# Mutating a minibinder against an ASCH domain protein

The target is an ASCH domain-containing protein, possibly a single domain of a longer chain.

Target sequence: MGTADLCLTPAEEKSILSGKRHIYKSVPCARAWDTFLVDGKRFEIIDVSERSLYTIANKYYPIEGCQSPHDFIRDWRAGHSGDWSPEQAVYVHWFRETGEPGNGSA

The site is a face of strands carrying target W33, E44 to R51 and W94 to R96, bordered by loop residue R21 and helical residues K59, Y60 and I63. The 63-residue binder meets it mainly through helices 1 and 3.

Starting binder: SEEEDFNDVYDFILQQAYDLTPEKYEEFLREVRRKMRKLSRKDRRKMRRFLRRVLIRFGMIKA

Modelled complex:
Amino acid sequence: MGTADLCLTPAEEKSILSGKRHIYKSVPCARAWDTFLVDGKRFEIIDVSERSLYTIANKYYPIEGCQSPHDFIRDWRAGHSGDWSPEQAVYVHWFRETGEPGNGSA
Amino acid sequence: SEEEDFNDVYDFILQQAYDLTPEKYEEFLREVRRKMRKLSRKDRRKMRRFLRRVLIRFGMIKA
């Protein structure tokens, strides 16, 4: 149990503050029960799983707000210099906010 | 495949855990058990340990 450094981008921080509870990284950046802060809020890693980009595009596109795997792939390429490698491993970091429910809610 | 079946259950557990309530809990467990029937004995054992860990963290059961 320690402090994770996920090297979050501003976009990733915004998504987490809006309710997203997973992110993708090219390497595992944390272990279960590591914690990290976003805008003063504390989050705890539940688990880190390895998935191929093929699997993410075909199974995770709905939770990414995409209407199809093709939309996910297009968006991924736009954020990654046009690169797309379906065999590429990515590490899904799952987390939850620790502490009080509703803390900081409007 | 065996890996796909395991990952389907793993993903279901994690994605559903964020929306679990006492009202949904029994149906959630039924669905997990149904999905686990496709797993090998070894993978079911591993999945039960994972499920317990998640349920404890989301406050559904005590350690």

All structures and binding changes here are computed, not measured. Mutations are always in the binder, and each mutant is built on and compared with the incumbent, the best design so far.

## 1. D11N/L14F/R57Q

For D11N/L14F/R57Q, predicted binding is far lower. In the incumbent, binder D11 pairs with target R51 and hydrogen-bonds to Y60, binder L14 rests on target W94, and binder R57 pairs with target E44. The mutant has no reliable pose. Removing two salt bridges is a plausible cause, but the mutations cannot be separated.

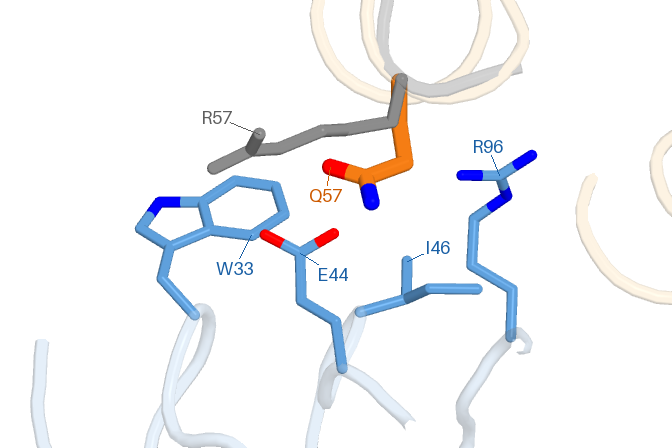
R57Q laid onto the incumbent's pose near target W33, E44, I46 and R96, with the old side chain gray, the new one orange and target residues blue. Only one of the repeated predictions is pictured each time, with dashes for its possible hydrogen bonds; a bond that most other predictions lack is treated as absent in the text.

## 2. N7D

Mutant N7D. Predicted outcome: loss of affinity. In helix 1, simple contact with target R51 becomes a salt bridge, while binder Y18 loses its packing against target W94. The new charge pair looks favorable but brings no net benefit.

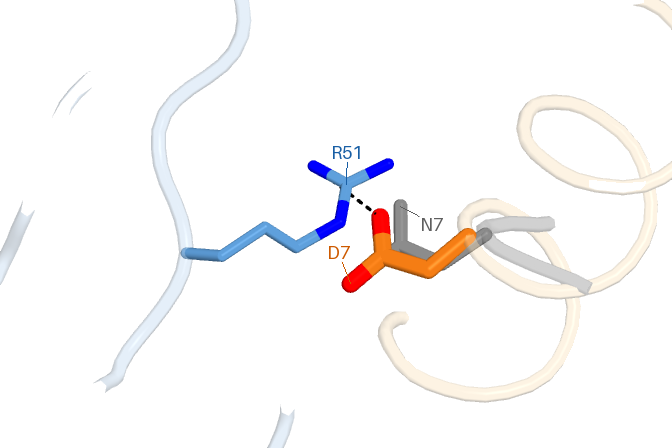
N7D beside target R51.

## 3. Y10R/A63V

Note: Y10R/A63V is expected to leave the complex about as strong. Arginine trades the tyrosine's hydrogen bond to target D47, and its packing on D47 and S49, for a salt bridge to D47. One polar link may substitute for the other. Binder position 63 has no lasting contact either way.

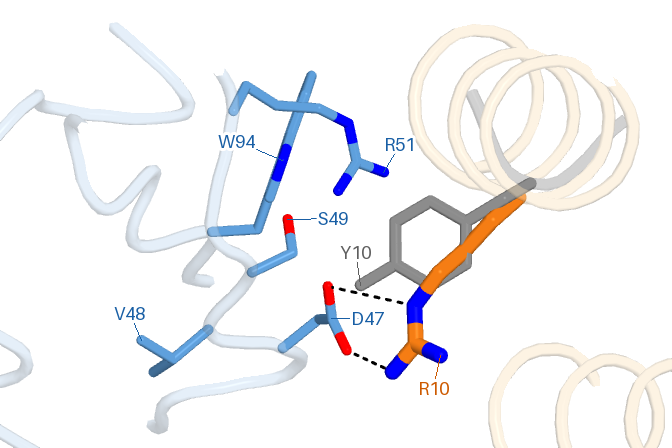
Y10R with target D47, V48, S49, R51 and W94.

## 4. Y10F

For Y10F, predicted binding is lower. The ring still lies against target D47 and S49, but the hydrogen bond to D47 goes with the hydroxyl. Taken with mutant 3, this suggests that the carboxylate wants a polar partner.

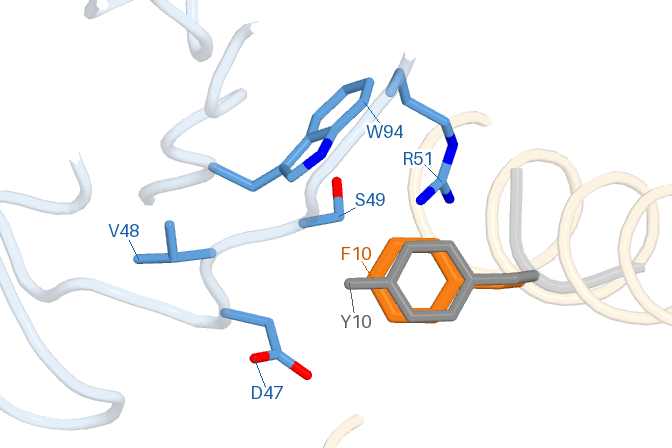
Y10F with target D47, V48, S49, R51 and W94.

## 5. N7Y

Mutant N7Y. Predicted outcome: gain of affinity. Tyrosine lies against target R51 as asparagine did, and binder Y10 adds a hydrogen bond to target S49. A ring offers arginine a broad, flat surface, which may help. N7Y joins the incumbent.

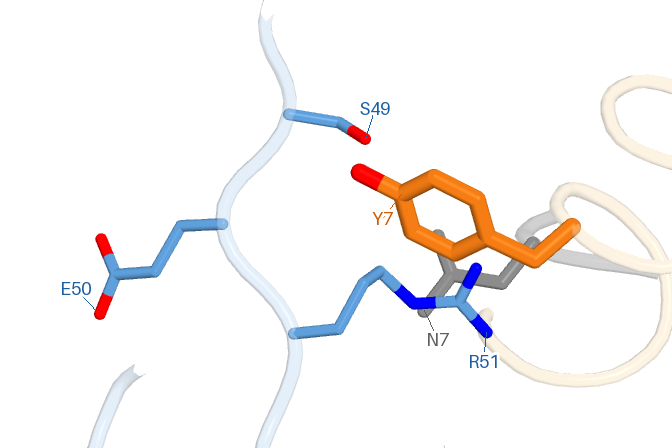
N7Y near target S49, E50 and R51.

## 6. Y7I/D19H/L20P

Note: Y7I/D19H/L20P is expected to weaken the complex greatly. No dependable pose emerges. Isoleucine removes the ring from target R51. Binder loop positions 19 and 20 had no stable contacts, but proline could distort the backbone near binder Y18. The cause is unresolved.

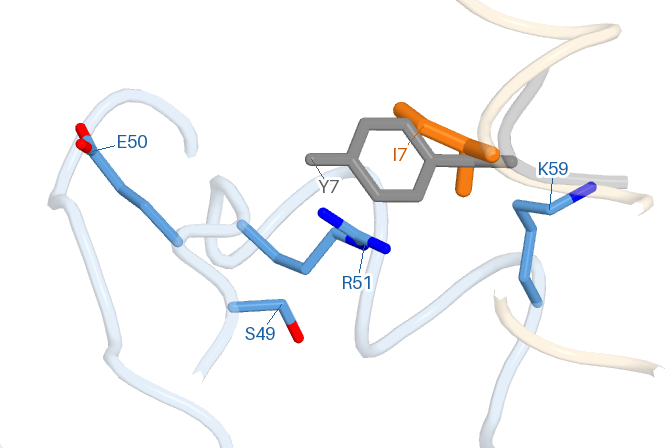
Y7I near target S49, E50, R51 and K59.

## 7. A17V/L20K/F58Y

For A17V/L20K/F58Y, predicted binding is far lower. Binder positions 17 and 20 stay off the interface, and tyrosine in helix 3 keeps the phenylalanine's contacts with target I46 and R96. Binder Y18 loses its hydrogen bond to the backbone of target F95, but the contacts do not fully explain so large a drop.

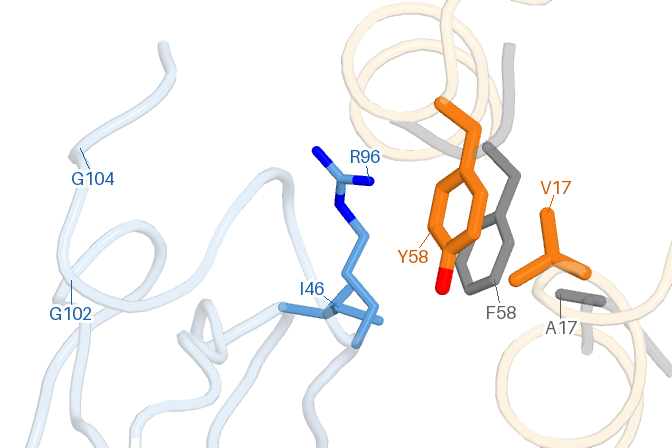
F58Y and A17V with target I46, R96, G102 and G104.

## 8. Y10N/F50M

Mutant Y10N/F50M. Predicted outcome: large loss of affinity. Both rings flanking target D47 are removed, and the pose becomes uncertain. Asparagine is polar but may be too short to replace tyrosine, although its effect cannot be told from methionine's.

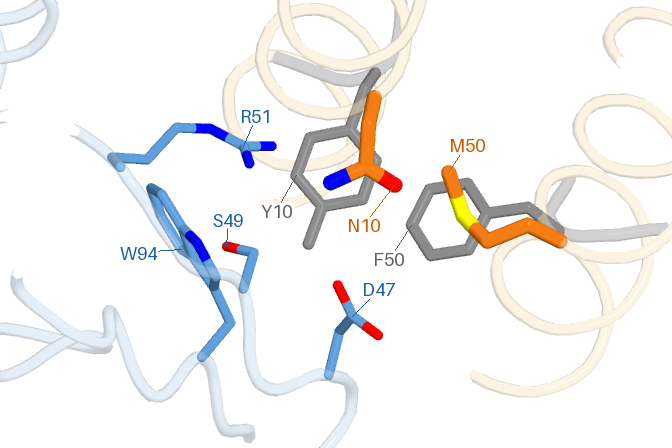
Y10N and F50M with target D47, S49, R51 and W94.

## 9. D11M/L20F

Note: D11M/L20F is expected to weaken the complex sharply. Again no pose is trustworthy. Methionine cannot reproduce the aspartate's polar bonds to target R51 and Y60. Suspicion falls on binder D11, also replaced in mutant 1, but the loop change at binder position 20 may contribute.

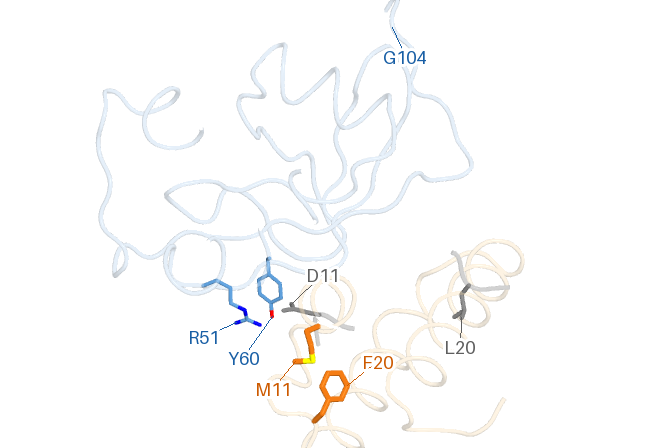
D11M and L20F with target R51, Y60 and G104.

## 10. F58E

For F58E, predicted binding is far lower. Glutamate forms a salt bridge with target R96 but gives up the ring's contact with target I46. Nonpolar cover for that isoleucine appears to be worth more than a charge pair.

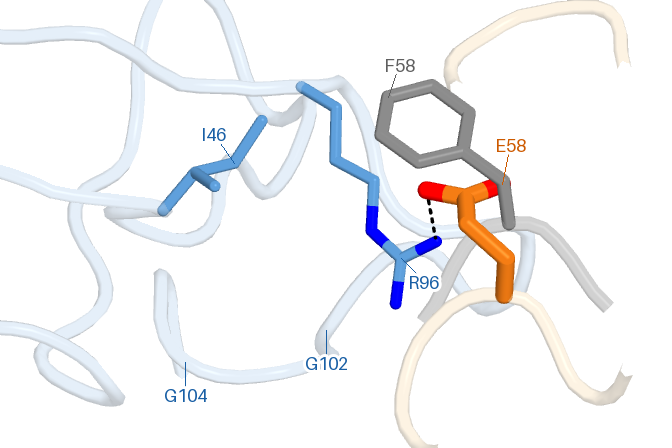
F58E with target I46, R96, G102 and G104.

## 11. L14M/R53Y

Mutant L14M/R53Y. Predicted outcome: large gain of affinity. Methionine keeps the leucine's contact with target W94 and also reaches I46. Tyrosine gives up the arginine's salt bridge to target D47, stays against W33, and both packs against I46 and hydrogen-bonds to its backbone.

The pose shifts, bringing binder R57 against target I46 and into a hydrogen bond with the I45 backbone, at the cost of packing on E44. Better burial of target I46 is a likely explanation, though neither mutation is tested alone. Both join the incumbent.

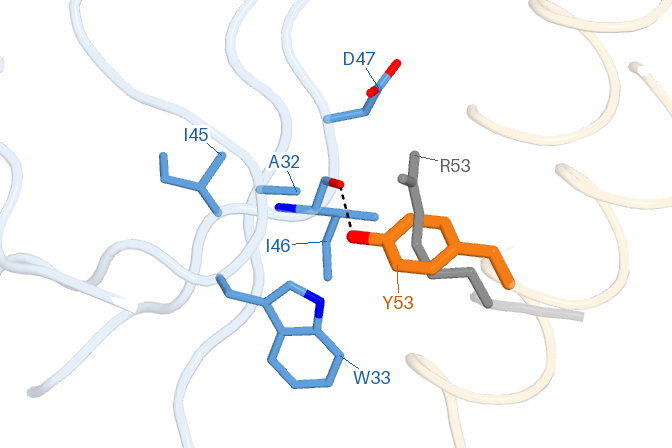
R53Y with target A32, W33, I45, I46 and D47.

## 12. D11F/Y18F

Note: D11F/Y18F is expected to weaken the complex. Binder F11 touches target R51, Y60, I63 and W94 but lacks the aspartate's salt bridge and hydrogen bond. In the loop, binder F18 keeps the tyrosine's packing and adds target R96, but loses the hydrogen bonds to the R21 and F95 backbone. Wider packing apparently does not repay the combined polar losses.

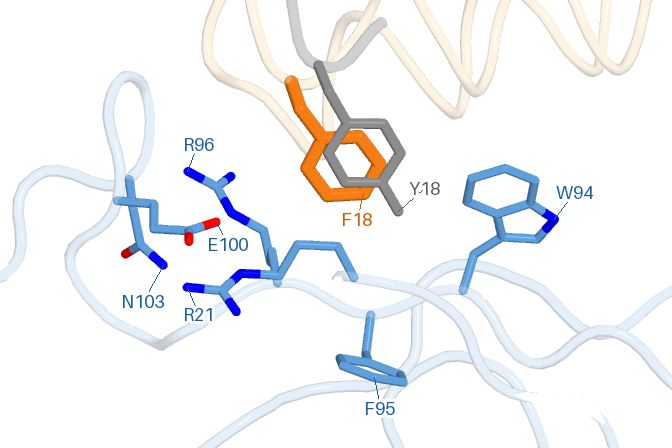
Y18F with target R21, W94, F95, R96, E100 and N103.

## 13. Y7D/Q15F/Q16N

For Y7D/Q15F/Q16N, predicted binding is higher. Where glutamine touched only target I63, binder F15 contacts Y60, I63 and W94, a patch well suited to a ring. Binder D7 adds a salt bridge to target R51, binder Y10 loses its hydrogen bond to target S49, and binder position 16 stays clear. Since aspartate at position 7 did not help in mutant 2, Q15F is the likeliest contributor, though it is not isolated. All three join the incumbent.

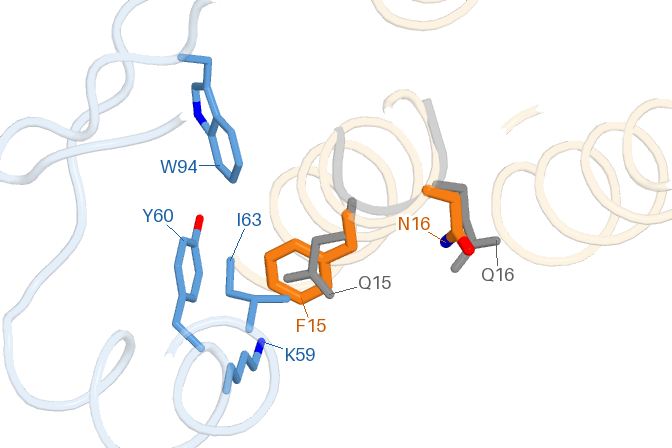
Q15F and Q16N with target K59, Y60, I63 and W94.

## 14. D7N

Mutant D7N. Predicted outcome: essentially no change in affinity. The salt bridge to target R51 becomes a hydrogen bond, with packing retained. The charge seems dispensable here, and the preference for asparagine in mutant 2 evidently depends on context. The incumbent keeps D7.

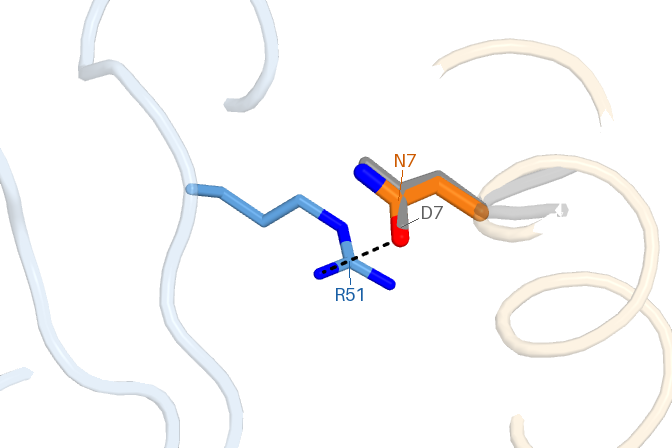
D7N beside target R51.

## 15. R33E

Note: R33E is expected to leave the complex about unchanged. This position in binder helix 2 makes no persistent target contact with either charge, which probably explains the tolerance. The incumbent keeps R33.

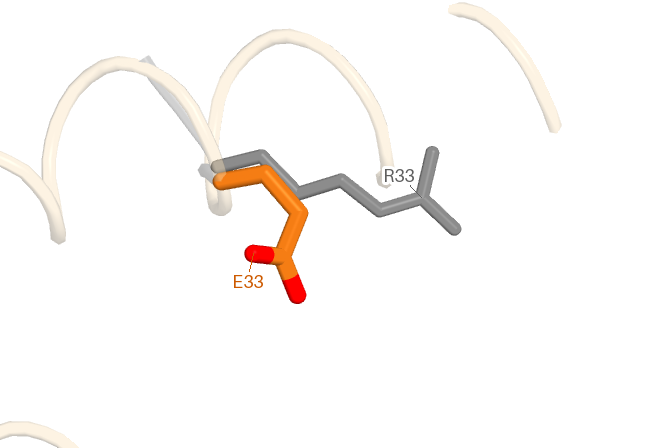
R33E, with no target residue close enough to draw.

## 16. M14L/F15L/F50Y

For M14L/F15L/F50Y, predicted binding is lower. Binder L14 contacts target W94 as methionine did. Binder L15 keeps target I63 and W94 but loses Y60, and binder Y50 only grazes target D47, which phenylalanine packed against. Thinner packing at either spot could be responsible.

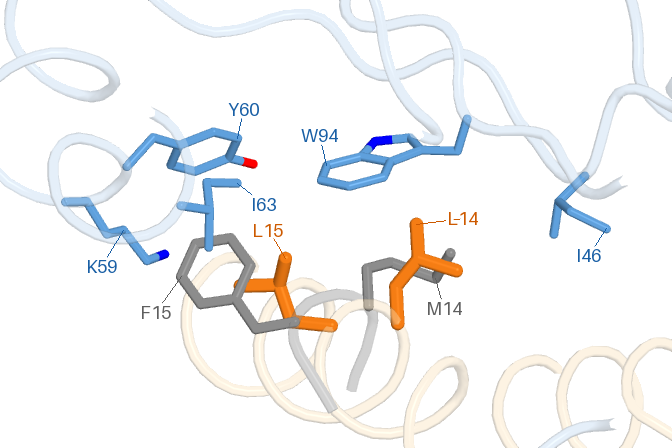
F15L and M14L with target I46, K59, Y60, I63 and W94.

## What this target wants

The best design is mutant 13, which differs from the start by N7D/L14M/Q15F/Q16N/R53Y. Its modelled interface is confident, and its predicted binding is far stronger than the start's.

Final binder: SEEEDFDDVYDFIMFNAYDLTPEKYEEFLREVRRKMRKLSRKDRRKMRRFLRYVLIRFGMIKA

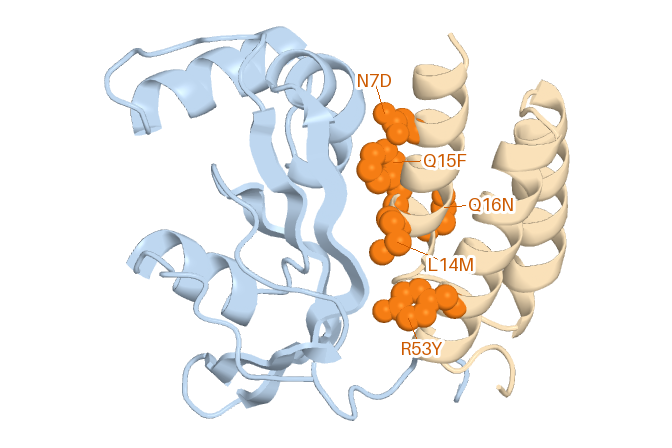
The final complex, with the target pale blue, the binder pale orange and side chains that differ from the start as orange spheres.

The predictions favor nonpolar cover for two target patches. Binder Y53 and F58 cover target I46, with Y53 also against W33. Binder F15 covers target Y60, I63 and W94, and binder M14 adds to the packing on W94. Binder F50 supplies another ring beside target D47.

They also favor keeping the polar anchors: an acid at binder position 11 for target R51 and Y60, a long hydrogen-bond donor at binder position 10 for target D47, and binder Y18 for the target backbone at R21 and F95. Binder R57 pairs with target E44, and the untested binder D8 with target K59. The evidence for binder positions 11, 18 and 57 comes only from combined mutations. Binder position 7 is more permissive, with tyrosine favored over asparagine early on and aspartate matching asparagine later.

The predictions argue against stripping hydroxyls that make hydrogen bonds and against trading nonpolar packing for a salt bridge. Binder L20 also deserves caution: it makes no steady target contact, yet every mutant that changes it, always alongside other mutations, is predicted to bind far more weakly.